Amino acid replacements in a minibinder against a Bacteroidales pyrophosphokinase

The target was 2-amino-4-hydroxy-6-hydroxymethyldihydropteridine pyrophosphokinase from Bacteroidales.

Target sequence: MIPEPQPVRVYLILGSNMGNRRRNLSTAVSLLVTQLAPWLFSDVRESEVLETEPWGMAPGSEPFLNQAISFETTVPPEPLLEVCKWVEQKLGRIAHEPEYDSEGRRIYRPRTIDIDIVLYGDRHVDTPALKIPHPQIEERDYAKRLLKQILY

Starting binder sequence: QSEEVKRLMKELRRIFIKITQVWERMEASKDPEEKKRDQAELDALVKEWRKVREKFEEALAAQ

Predicted structure:
Amino acid sequence: MIPEPQPVRVYLILGSNMGNRRRNLSTAVSLLVTQLAPWLFSDVRESEVLETEPWGMAPGSEPFLNQAISFETTVPPEPLLEVCKWVEQKLGRIAHEPEYDSEGRRIYRPRTIDIDIVLYGDRHVDTPALKIPHPQIEERDYAKRLLKQILY
Amino acid sequence: QSEEVKRLMKELRRIFIKITQVWERMEASKDPEEKKRDQAELDALVKEWRKVREKFEEALAAQ
């Protein structure tokens, strides 16, 4: 008999800098909950929403709204990443084909939603597709602030 | 609650357990060739999971 997997508390950070940013965040959370429902073993905890300046983006880009969430799940890291990517694609179906300005430089488009897996319990994941803890957490003061609001 | 939904749910849980076992083995290993084989097994399990999840969602929609 195969033993039951134990739920693990995972932490995500969501960001949006295109369109109705607050609605994008709430829609992303709703889609995540719907997709994960059979394997969701807690309420979803949500941080407050925090605005940050875009870094590395084209001039005139809208600031990001960011939010951390956490929940307990039995979904392993790679399938969880697939669900996160599915939610990103669902919300950001606008094609990201290369675009160029009149000087031939690449234009980078805003993102409807970005979803990062930041922590997966106390585990360390280091595969080509996925690194947890997320490597940029140390570089992002806002991420530490948001995570602190929902840590157990 | 169809028997198909129950069967697919059990299959998804089986795949999750296997993925977790492969991942734990891969993290404990210090041998790059073992990690390569484990990564390939993990990739195959994720593809299997994706197919079963699609069937599960279709079965739920059909209820």

All structures, and every judgment that a change raised, lowered or preserved binding, were computed rather than measured.

The first step was W49F, in the binder's second helix, where the tryptophan had rested against the target's P79, E82 and V83. In the prediction, W49F appeared highly beneficial to binding. The phenylalanine kept P79 and E82, while the binder's V46 and R50 settled against the target's E78 and E82, respectively. The smaller ring may have let the helix sit more snugly. This variant became the parent sequence, the design on which further replacements were made.

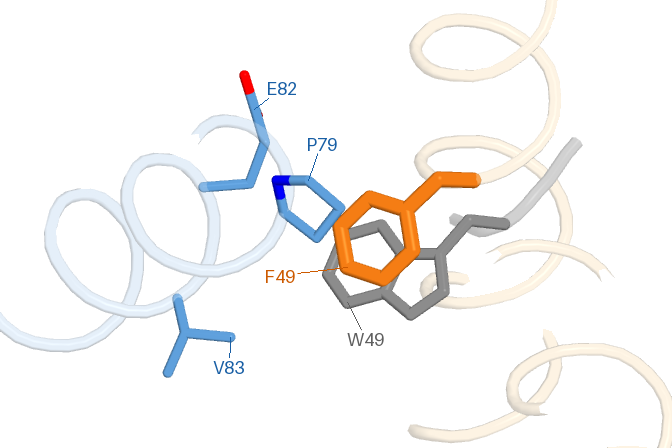
W49F beside the target's P79, E82 and V83, with the old side chain in gray, the new one in orange and target residues in blue. Only one of the repeated predictions is pictured each time, with dashes for its possible hydrogen bonds; only those that persist from model to model count as bonds in the text.

Step two, E24S, replaced a first-helix glutamate that had no lasting contact with the target. Scoring placed its predicted binding about level with the parent sequence. The serine made no stable contact either, and although the binder's E27 gained a salt bridge to the target's R123, this brought no evident benefit. E24 was retained.

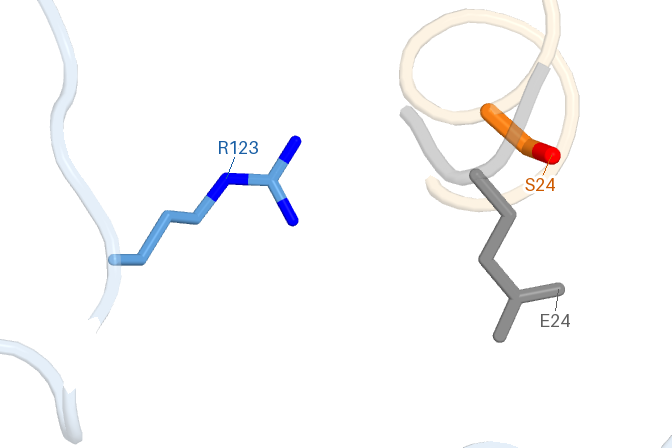
E24S, shown with the target's R123.

Step three combined Q21L in the first helix with R50K and R53Q in the second. Q21 had grazed the target's I2, R50 had lain against its E82 in a salt bridge, and R53 had hydrogen-bonded to its Q35 and leaned on its W86. On this prediction, the three replacements would make binding stronger. L21 made fuller contact with I2, K50 stayed against E82 without the salt bridge, and Q53 only brushed the target's E82, V83 and W86. The binder's F56 also gained contact with the target's W39. Better nonpolar contact may have outweighed the lost polar bonds, but no single replacement could be credited. All three were carried forward.

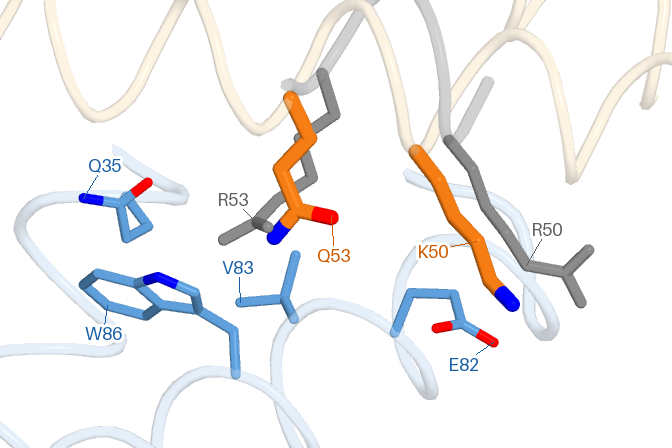
R53Q and R50K near the target's Q35, E82, V83 and W86.

Step four was I19H, at a first-helix isoleucine that had touched the target's P76 and P79. With I19H, predicted binding improved. The histidine kept both prolines and reached the target's E78, forming a hydrogen bond. A flat ring with a hydrogen-bond donor probably suited this spot, where prolines lay beside a carboxylate. Elsewhere, the binder's V46 and F49 gained the target's E82 and V83, respectively, while the binder's L42 lost E78 and its D43 came close to that like charge. H19 joined the parent sequence.

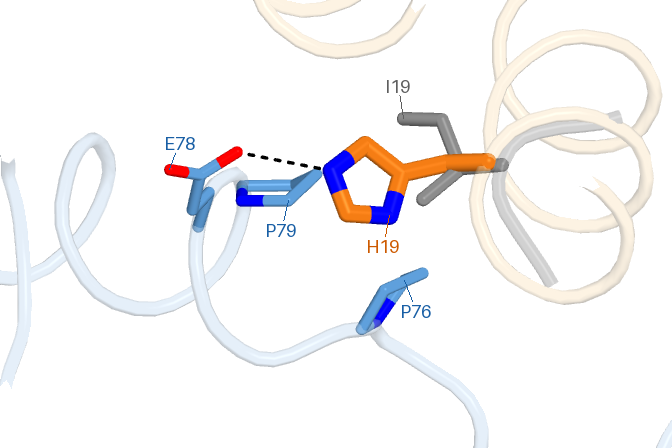
I19H beside the target's P76, E78 and P79.

Step five, F56Y, added a hydroxyl to a second-helix ring that lay against the target's W39. Put simply, F56Y was predicted to make the binder stick more tightly. The tyrosine touched W39 just as the phenylalanine had, so the contacts did not explain the gain. Y56 was kept.

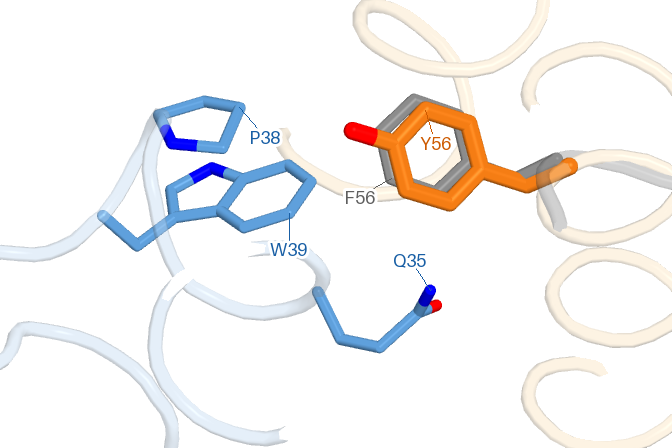
F56Y with the target's Q35, P38 and W39.

Step six, Q53F, replaced the second-helix glutamine that was only skimming the target's E82 and V83. Q53F appeared beneficial to modelled binding. The phenylalanine lay against the target's Q35, V83 and W86, and its broad ring probably covered nonpolar surface that glutamine had left open. The binder's Y56 now also hydrogen-bonded to the backbone of Q35, its L60 touched Q35, and its M9 reached the target's W39. F53 entered the parent sequence.

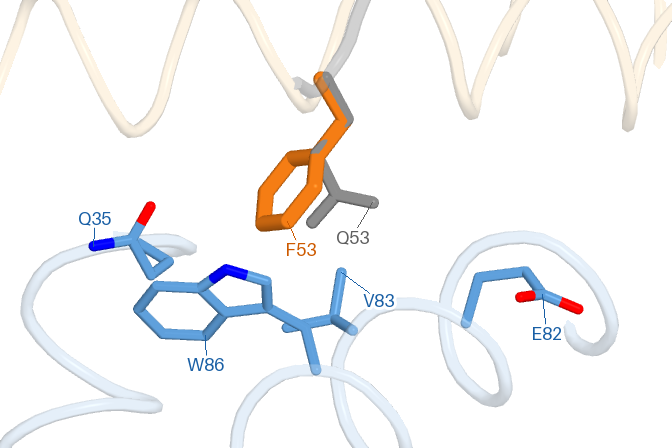
Q53F among the target's Q35, E82, V83 and W86.

Step seven was I17V, in the first helix, where the isoleucine had touched I2 and P5 near the start of the target chain. Scoring put its expected binding roughly on a par with the parent sequence. Valine kept both contacts, suggesting that isoleucine's extra carbon added little. The parent sequence kept I17.

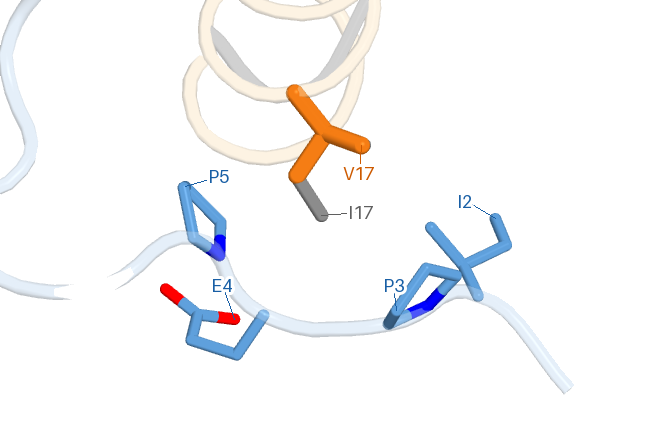
I17V alongside the target's I2, P3, E4 and P5.

Step eight, F16Y, altered a first-helix ring nestled among the target's W39, V75, P76 and P79. On this prediction, F16Y would make binding much weaker. The tyrosine touched and hydrogen-bonded to the target's T74 but lost P79, while the binder's F49 and L60 lost the target's E82 and Q35, respectively. Accommodating a hydroxyl in this largely nonpolar site probably shifted the ring and the binder with it, at a cost the new bond could not repay. F16 stayed.

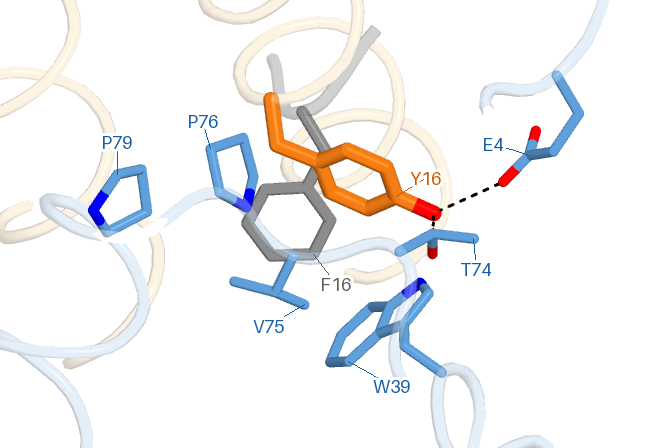
F16Y with the target's E4, W39, T74, V75, P76 and P79.

Step nine was F49N, at the second-helix phenylalanine then touching the target's P79, E82 and V83. With F49N, computed binding weakened. The small, polar asparagine reached only P79, and a new salt bridge between the binder's E24 and the target's R123 did not compensate. Together with the first step, this suggested that the site favored a nonpolar ring of moderate size, with tryptophan too bulky and asparagine covering too little. F49 remained.

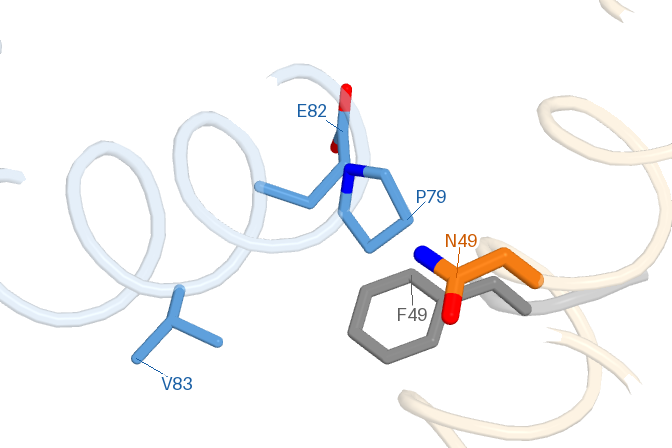
F49N beside the target's P79, E82 and V83.

Step ten, L12F, enlarged a first-helix side chain resting on the target's W39. In simple terms, L12F was expected to make the binder stick less tightly. The phenylalanine still touched W39, but the binder's Y56 lost its hydrogen bond to the backbone of the target's Q35, and its L60 lost contact with Q35 too. The extra bulk may have pushed the end of the second helix away from the target. The replacement was dropped.

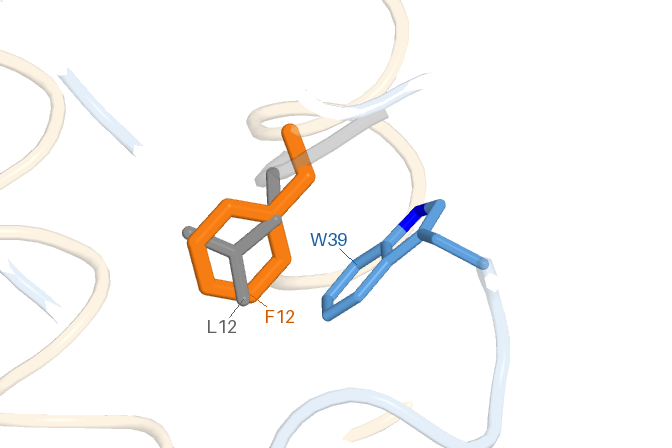
L12F next to the target's W39.

Step eleven was E57V, where the second-helix glutamate had leaned on the target's W86. E57V appeared largely inconsequential for predicted binding. Valine touched W86 as well, so this contact probably did not depend on charge. The parent sequence kept E57.

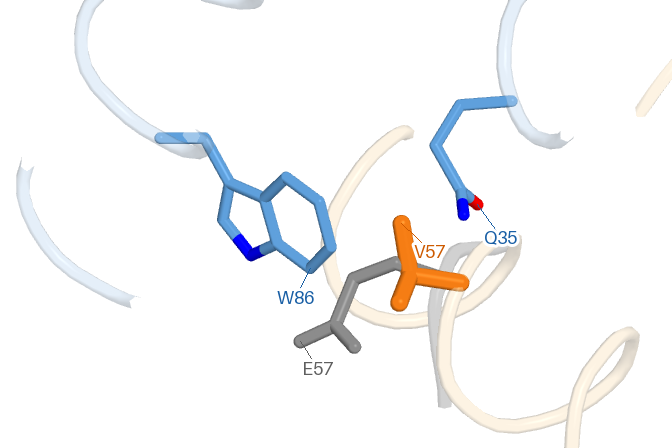
E57V near the target's Q35 and W86.

Step twelve combined H19R and E24L in the first helix with L60N in the second. H19 had touched the target's P76 and P79 and hydrogen-bonded to its E78, E24 had lacked a regular partner, and L60 had rested on the target's T34 and Q35. Scoring placed the trio's predicted binding far below the parent sequence. The variant could not be positioned reliably on the target, so there were no new contacts to interpret. Losing the histidine ring or the leucine at position 60 could have mattered, but the effects could not be separated. None of the three was kept.

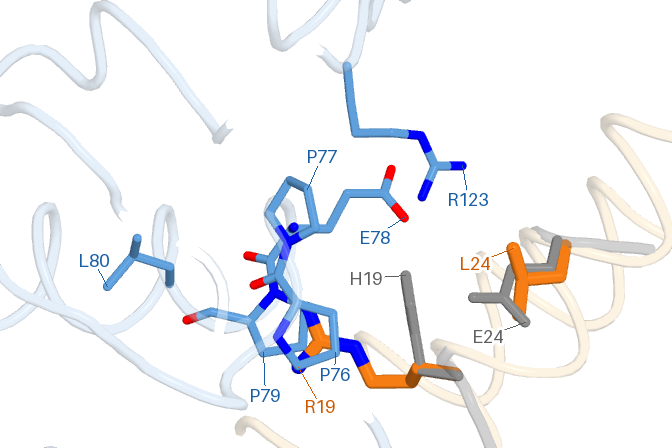
H19R and E24L, with the variant laid onto the parent sequence's pose beside the target's P76, P77, E78, P79, L80 and R123.

Step thirteen, L21M, changed a first-helix leucine that by then only grazed the target's I2. On this prediction, L21M would leave binding much the same. The methionine found no lasting contact, consistent with a peripheral position that had little to lose. L21 was retained.

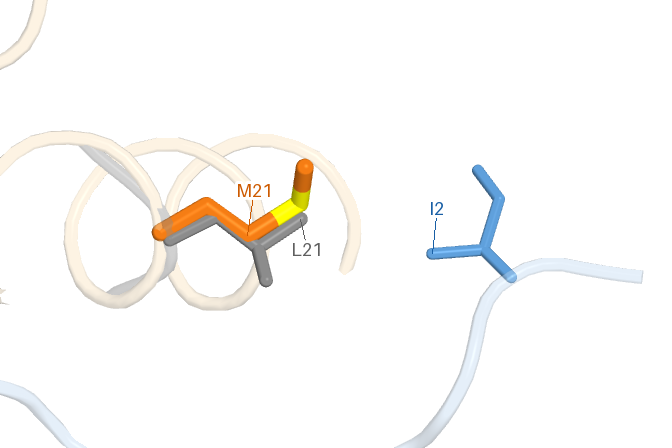
L21M, shown with the target's I2.

Step fourteen brought together L12V in the first helix and V46M and F53V in the second. L12 had touched the target's W39, V46 its E78, and F53 its Q35, V83 and W86. With these replacements, modelled binding weakened greatly. V12 still met W39, and M46 spread across the target's E78, P79 and E82, but V53 had no stable contact. The binder's I17 and F49 lost the target's P5 and V83, respectively, and its Y56 lost the bond to Q35. New interactions from the binder's H19, E24 and E57 to the target's E78, R123 and W86, in that order, did not make up the difference. Removing the ring at position 53 was a plausible cause, though it was not tested alone. The parent sequence was unchanged.

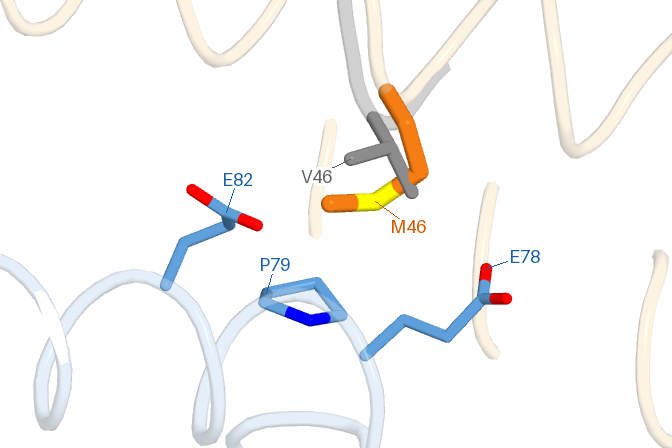
V46M beside the target's E78, P79 and E82.

Step fifteen was Y56E, at the second-helix tyrosine that lay against the target's Q35 and W39 and bonded to the Q35 backbone. Put simply, Y56E was predicted to loosen the binder's hold. The glutamate made only glancing contact with Q35, and the binder's L60 lost that residue. A charged glutamate offered neither a ring for W39 nor a donor for a backbone carbonyl, which probably explained the decline. Y56 stayed.

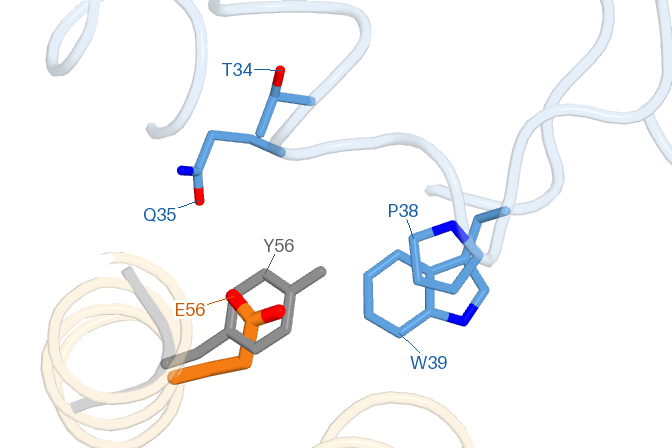
Y56E with the target's T34, Q35, P38 and W39.

Step sixteen, E24I, returned to the first-helix glutamate that had no persistent partner on the target. E24I appeared detrimental to computed binding. The isoleucine had no such partner either, so the contacts did not explain why it fared worse when serine had been tolerated. It was not carried forward.

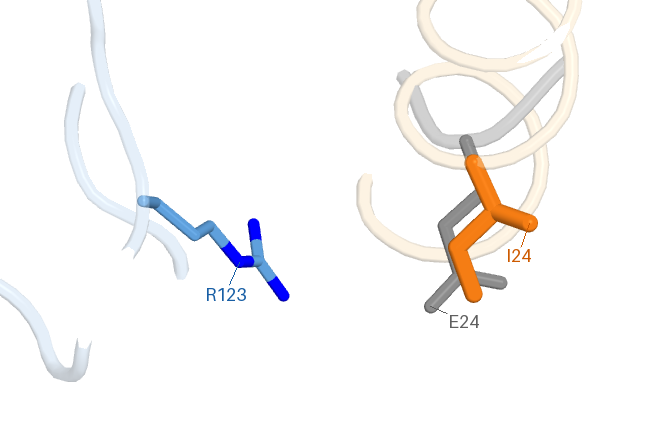
E24I, shown with the target's R123.

The best design carried I19H, Q21L, W49F, R50K, R53F (by way of glutamine) and F56Y. It was predicted to bind far better than the starting binder, and its interface was modelled with confidence.

Final binder sequence: QSEEVKRLMKELRRIFIKHTLVWERMEASKDPEEKKRDQAELDALVKEFKKVFEKYEEALAAQ

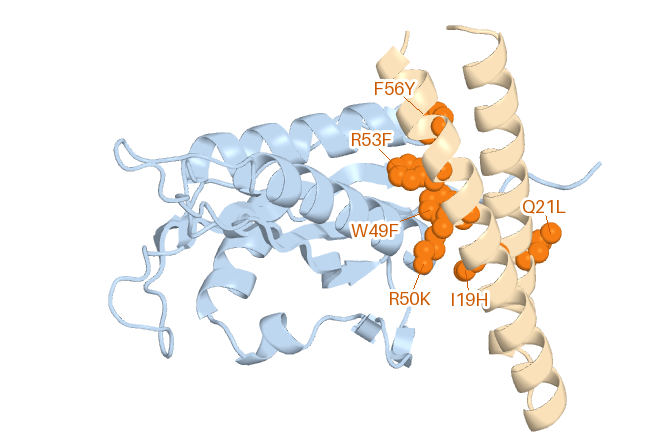
The whole final complex, with the target in pale blue, the binder in pale orange and the side chains that differ from the start as orange spheres.

Overall, the predictions favored a binder that laid well-fitted rings on the target's prolines, valines and tryptophans. In the first helix, they favored phenylalanine at 16 among the target's W39, V75, P76 and P79, histidine at 19 to cover those prolines and bond to its E78, and leucine at 12 against W39. In the second, they favored phenylalanine at 49 against the target's P79, E82 and V83, phenylalanine at 53 against its Q35, V83 and W86, and tyrosine at 56 to touch W39 and bond to the Q35 backbone. The binder's R13 paired with the target's E4, and its W23 lay on the target's P77, R123 and V125, but neither was varied. Binder positions 17, 21 and 57 each tolerated an alternative.

The predictions argued against a hydroxyl at binder position 16, a bulky ring at 12, tryptophan or a small polar residue at 49, an acid at 56 and, for unclear reasons, isoleucine at 24. They did not favor gaining a hydrogen bond or salt bridge at the expense of the fit of the rings.